# Mutating a minibinder against ThsB

The target is the Thoeris protein ThsB, a TIR-like domain-containing protein.

Target sequence: MPKLRIYNLFISHSWRYSGEYNRLVNLLNNAPYFWWRNYSCPQHDPAVDPDSEVGRRTLTRELMNQIRPVHCVIVLSGLYVAYSYWIQKEIDIALSFGKPIIGVKPLGSERVPRMIQEVAREIVGWRTDSIISAIRRHSL

Starting binder: MTKREEYFYRKANHQRAIQAKIDYLSNGNSEDSPEGVRLWSSVLKTLKAFWKAEAEMKAYEAQ

Predicted starting complex, target first:
Amino acid sequence: MPKLRIYNLFISHSWRYSGEYNRLVNLLNNAPYFWWRNYSCPQHDPAVDPDSEVGRRTLTRELMNQIRPVHCVIVLSGLYVAYSYWIQKEIDIALSFGKPIIGVKPLGSERVPRMIQEVAREIVGWRTDSIISAIRRHSL
Amino acid sequence: MTKREEYFYRKANHQRAIQAKIDYLSNGNSEDSPEGVRLWSSVLKTLKAFWKAEAEMKAYEAQ
């Protein structure tokens, strides 16, 4: 039997909430015998600009609040190329709170940015069983 | 030093390296500067030492 536990997760989103982010959320929601809470949901005013100095401070504080309570941080390696500033910030915050990091590769991709290779406890492909197993192995 | 003491020592070292990077960037400095790059390298080096100590502690305690 799988363990009866609720996993508090942060999924990298770079304040863009890409299609890859949404596909992972759907994958986790549909996984059998897997219960989780999504700590990635925005709690700020939608008008906040992620590219302004004030916006960057506000959204960095919100990231800290999102990541502090989680058992595991999931980094979508496909977001790094387009959104390296925010992915790096999410990684730095995860490390600062001692959170384990799992890297998830996009479907069909073999390349993983070196930063993610260096900080992830494990890197998995886009398969439900691989992702869920990594979450169970490494979560606090 | 015991395996457990080494674990906590390396964990603390890693946390200090992270805090140094966070402090540097919080002052408005660039992560791409020579010091920013050096601080990131320190985070990675201390992370590897922490993971090694963690693995050794777990192996010892599993005996």

All structures and effects on binding here come from a prediction model, so they are presumably sensible estimates, but none has been measured.

## Design 1: L44M

What happens when methionine replaces L44 in the binder's second helix?

Result: The modelled interface deteriorates sharply. L44 rests against the target's E118, whereas the methionine variant cannot be placed reliably. A longer, more flexible side chain may fit this spot poorly.

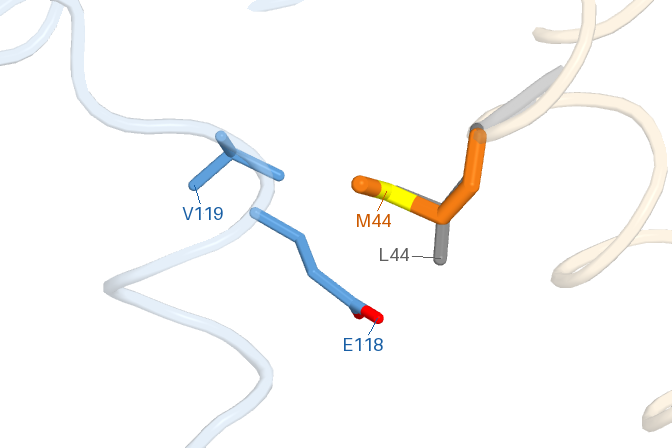
L44M laid onto the earlier pose near target E118 and V119, with the old side chain gray, the new one orange and target residues blue. In every panel, a dashed line is a polar contact in that particular model; a bond that most other predictions lack is treated as absent in the text.

## Design 2: L44Y

How does tyrosine fare at the same position?

Result: Again, the modelled interface deteriorates badly. Leucine's packing against target E118 gives way to an uncertain binding arrangement, perhaps because the ring is too bulky. The starting binder remains the current lead.

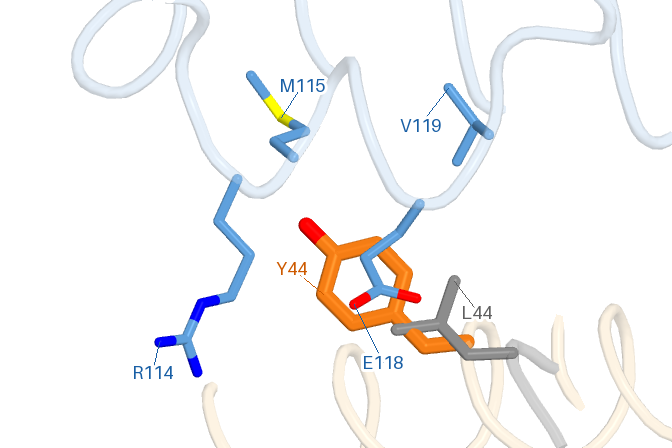
L44Y beside target R114, M115, E118 and V119.

## Design 3: L25Y+E31Q

What about tyrosine in the binder's first helix and glutamine in its loop?

Result: The modelled interface improves greatly, making this the current lead. L25 has no consistent partner, while Y25 grazes target D92. E31 puts a negative charge near that same aspartate, whereas neutral Q31 brushes target Y85 and Q88. The binder's I18, K21 and I22 also settle against D92. Relieving repulsion plausibly lets the helix sit closer, though the two mutations' contributions cannot be separated.

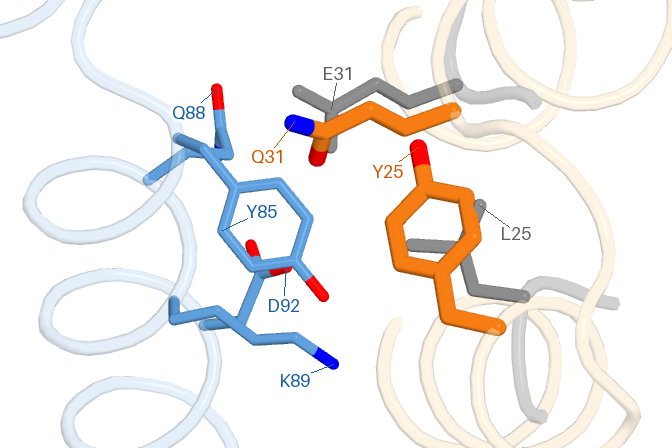
L25Y+E31Q with target Y85, Q88, K89 and D92.

## Design 4: S26D+L44V

What follows from aspartate in the first helix and a smaller side chain at position 44?

Result: The modelled interface improves, and both mutations carry forward. Where S26 lacks a steady contact, D26 forms a salt bridge with target K89. V44 keeps leucine's packing against target E118. Meanwhile, binder Y25 packs against target Y85, and binder W40 gains a hydrogen bond to E118. The charge pair, a snugger fit or both could be responsible.

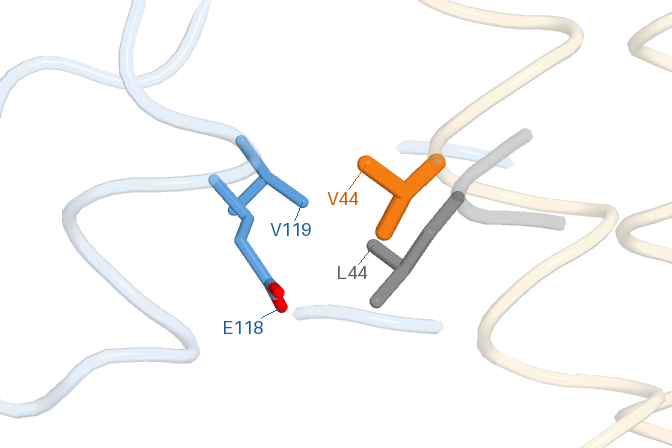
L44V next to target E118 and V119.

## Design 5: K21E+L47H

How does a charge reversal in the first helix combine with histidine in the second?

Result: The modelled interface deteriorates severely, leaving no dependable pose. In the current lead, K21 forms a salt bridge with target D92, and L47 lies against target V119. Glutamate probably repels D92, and histidine brings polarity to a hydrophobic contact, so either could do harm.

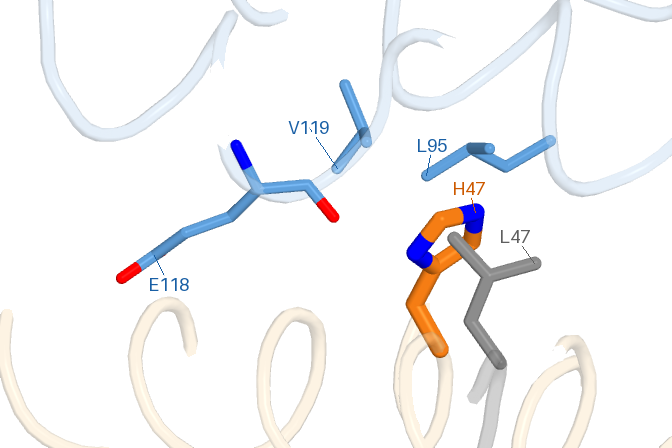
L47H among target L95, E118 and V119.

## Design 6: N27A

Does trimming N27 in the first helix to alanine matter?

Result: The modelled interface is essentially unchanged. Neither side chain engages the target consistently, which likely explains the indifference. The current lead keeps N27.

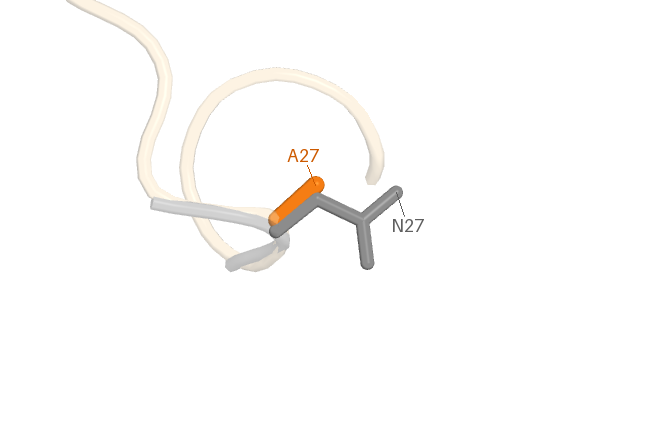
N27A, with no target residue near enough to draw.

## Design 7: Q15V+I22K

What do valine and lysine do at these first-helix positions?

Result: The modelled interface deteriorates markedly. V15 cannot make glutamine's hydrogen bond to the backbone of target S96, and K22 gives up isoleucine's packing against target D92. Binder I18 and K21 lose their packing there too. Although lysine could in principle pair with the aspartate, K22 finds no stable partner.

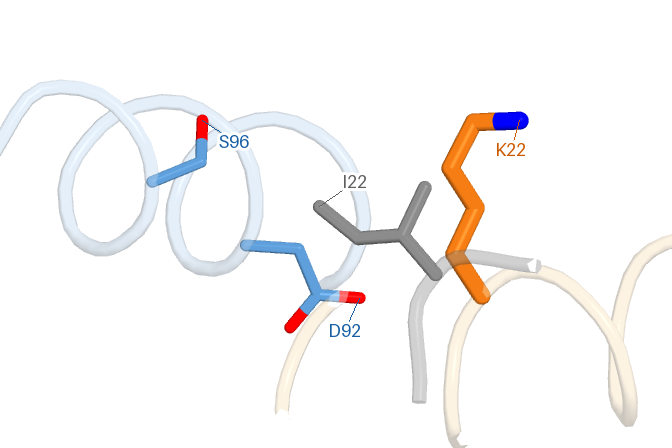
I22K with target D92 and S96.

## Design 8: V37I

What is the effect of slightly enlarging V37 in the second helix?

Result: The modelled interface holds about level. Isoleucine, like valine, makes no lasting contact with the target, and the mutation is not kept.

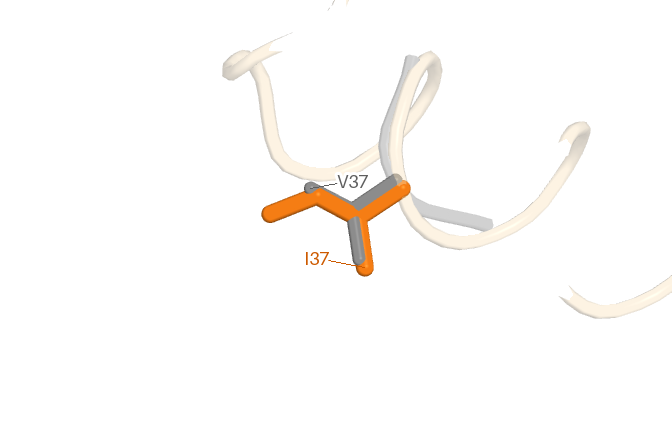
V37I, with no target residue within drawing range.

## Design 9: V44Y

How does tyrosine at position 44 behave in the current lead?

Result: The modelled interface deteriorates steeply. Y44 still meets target E118, as valine does, but binder W40 loses its packing against target L95. Binder D26 picks up contacts with target R56, R57 and T60. These changes suggest that the large ring shifts the binder, and that the new contacts do not compensate.

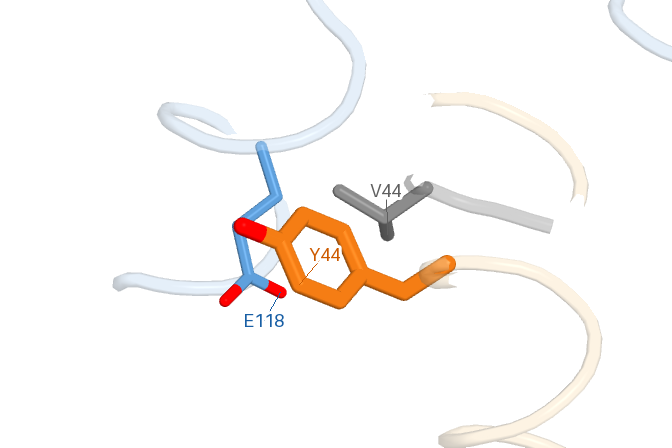
V44Y beside target E118.

## Design 10: I22T

What if threonine takes the place of I22 in the first helix?

Result: The modelled interface deteriorates. Isoleucine packs against target D92, while threonine only skims D92 and neighbouring K89. Binder I18 also loses its hold on D92. Threonine shares isoleucine's branching but is smaller and polar, so nonpolar bulk seems to matter here.

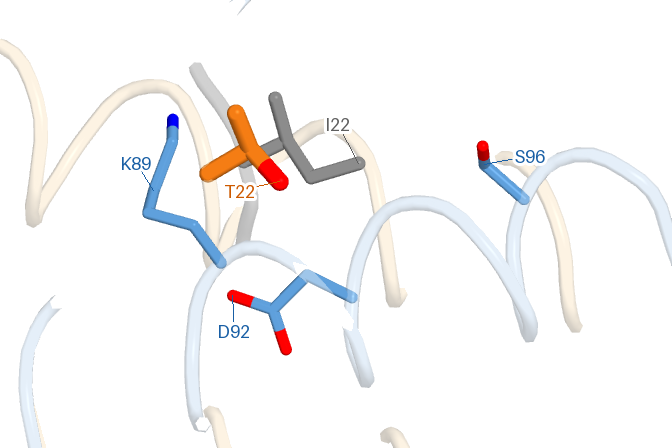
I22T near target K89, D92 and S96.

## Design 11: I18Y+W51R

What comes of pairing tyrosine in the first helix with arginine in the second?

Result: The modelled interface deteriorates drastically, and the binder's placement becomes uncertain. In the current lead, I18 nestles against target D92, L95 and S96, while W51 covers target V119, A120 and R121. Both patches change at once, so this design alone cannot assign the blame.

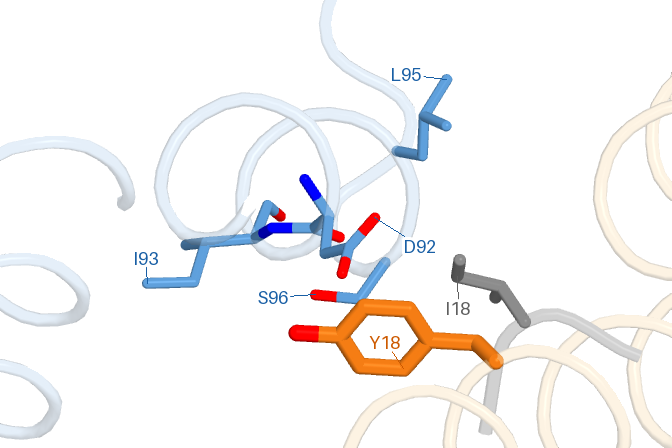
I18Y with target D92, I93, L95 and S96.

## Design 12: V44Y+L47I

How do two mutations a turn apart on the second helix play out?

Result: The modelled interface deteriorates heavily. V44 and L47 sit against target E118 and V119 respectively, but the variant has no convincing docked position. V44Y is damaging enough by itself that the effect of reshaping L47 stays unknown.

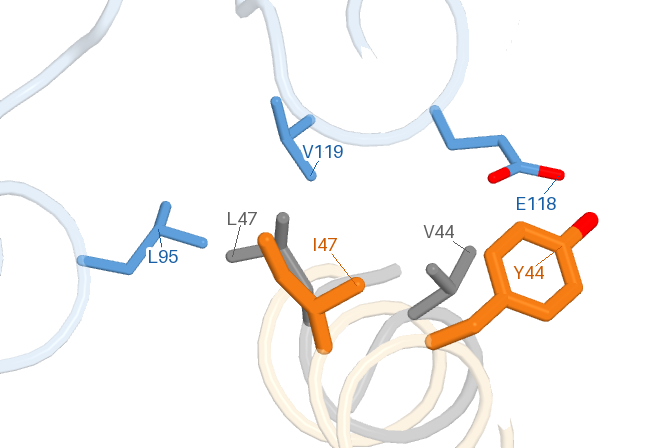
V44Y+L47I alongside target L95, E118 and V119.

## Design 13: W51R

What does arginine at position 51 do on its own?

Result: The modelled interface comes out about the same, and the current lead keeps W51. In place of tryptophan's broad packing, R51 hydrogen-bonds to the backbone of target V119 and lies against target R121 despite their like charges. Binder Q15 and D26 gain contacts while W40 and K48 lose some, apparently an even trade. This points to I18Y, alone or in combination, as the problem in design 11.

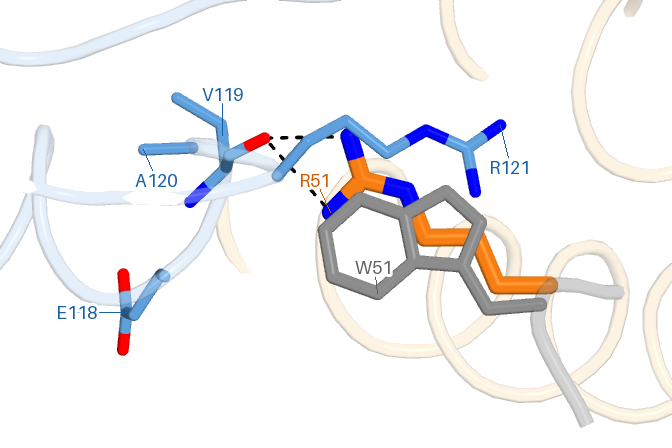
W51R with target E118, V119, A120 and R121.

## Design 14: Y25F

What happens when Y25 in the first helix loses its hydroxyl?

Result: The modelled interface improves, and F25 joins the current lead. Tyrosine packs against target Y85 alone, whereas phenylalanine also reaches Q88 and K89. Without a polar tip to accommodate, the ring may lie more closely along the hydrocarbon parts of these side chains.

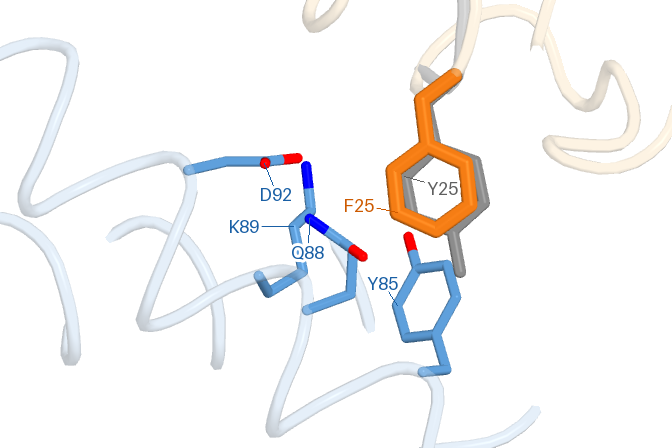
Y25F beside target Y85, Q88, K89 and D92.

## Design 15: I18M+L47F

How does the binder respond to a hydrophobic swap on each helix?

Result: The modelled interface deteriorates greatly. M18 retains target D92 and L95 but loses S96. F47 adds target L95 to leucine's contact with V119, yet binder W51 comes off V119 and binder K48 loses its hydrogen bond to the backbone of target E118. The larger ring may lever the second helix away, though methionine could also contribute.

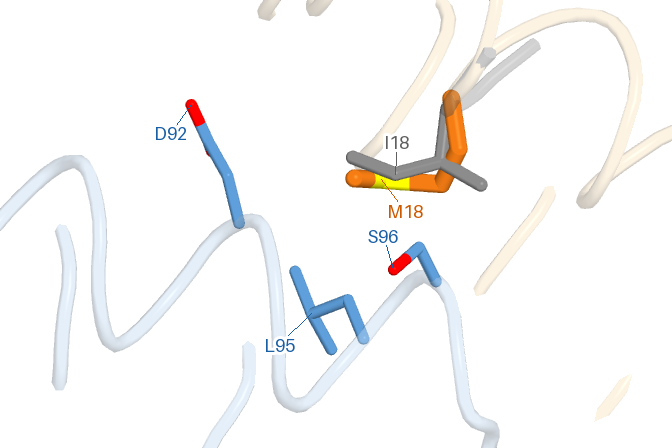
I18M near target D92, L95 and S96.

## Design 16: V43I

What difference does one extra carbon make at V43 in the second helix?

Result: The modelled interface deteriorates sharply. Valine lightly contacts target L95, and isoleucine brushes D92 as well. Binder W40 loses its packing with target L95, as does binder F25 with target K89, despite gains at binder D26 and Q31. There may be too little room for the extra carbon without displacing these rings.

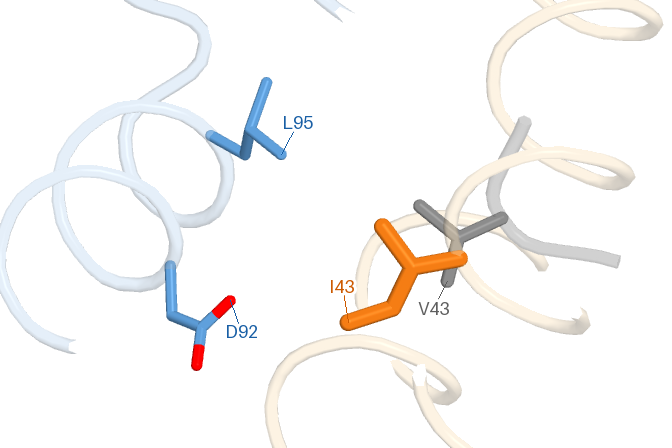
V43I with target D92 and L95.

## Design 17: V44R+W51D

What if two second-helix positions become charged?

Result: The modelled interface deteriorates severely, and no trustworthy pose emerges. The mutations replace valine against target E118 and tryptophan across target V119, A120 and R121. Each new charge looks complementary to a target neighbour, but arginine may be too long and aspartate too small and polar to preserve the packing.

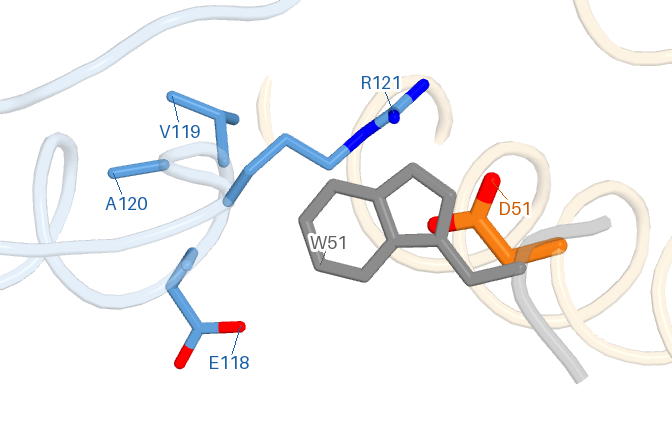
W51D near target E118, V119, A120 and R121.

## Design 18: I22P

How does proline fare at position 22?

Result: The modelled interface deteriorates a great deal. Isoleucine's contact with target D92 disappears, and binder I18 loses D92 too, just as with lysine and threonine. Proline lacks a backbone amide hydrogen and may additionally distort the first helix.

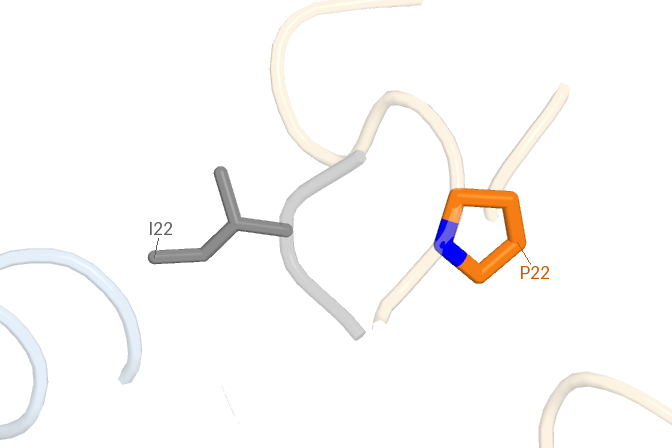
I22P, with the old binder laid onto the new pose and no target residue close enough to show.

## The final design

Design 14 is the best overall, carrying L25F+S26D+E31Q+L44V relative to the start. Its modelled interface is greatly improved and confidently predicted.

Final sequence: MTKREEYFYRKANHQRAIQAKIDYFDNGNSQDSPEGVRLWSSVVKTLKAFWKAEAEMKAYEAQ

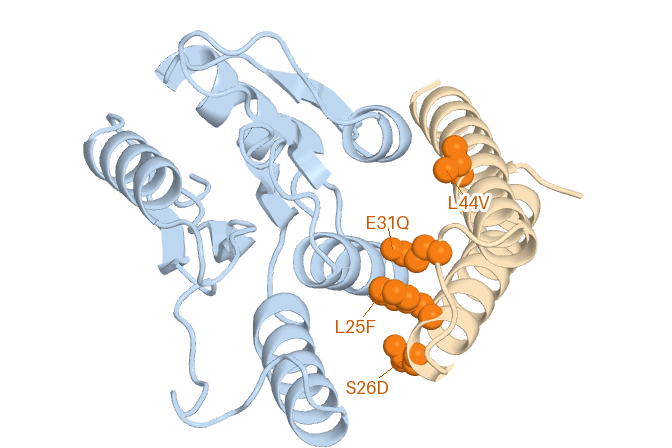
The final complex, with the target pale blue, the binder pale orange and side chains that differ from the start as orange spheres.

## What this target wants from a binder

On the binder's first helix, the predictions favor hydrophobic packing alongside complementary charges. I18 and I22 pack around target D92, and F25 lies across target Y85, Q88 and K89. Positive K21 pairs with target D92 and negative D26 with target K89, while Q15 bonds to the backbone of target S96. In the loop, neutral Q31 avoids repelling D92.

On the second helix, they favor W40 against target L95, M115 and V119, supported by compact V43 and V44 and by L47. Binder K48 bonds to the backbone of target E118, and binder E54 pairs with target R121. Position 51 accepts tryptophan or arginine.

The predictions argue against extra bulk at binder position 43, long or aromatic side chains at 44, polar residues or proline at 22, and probably negative charge near target D92.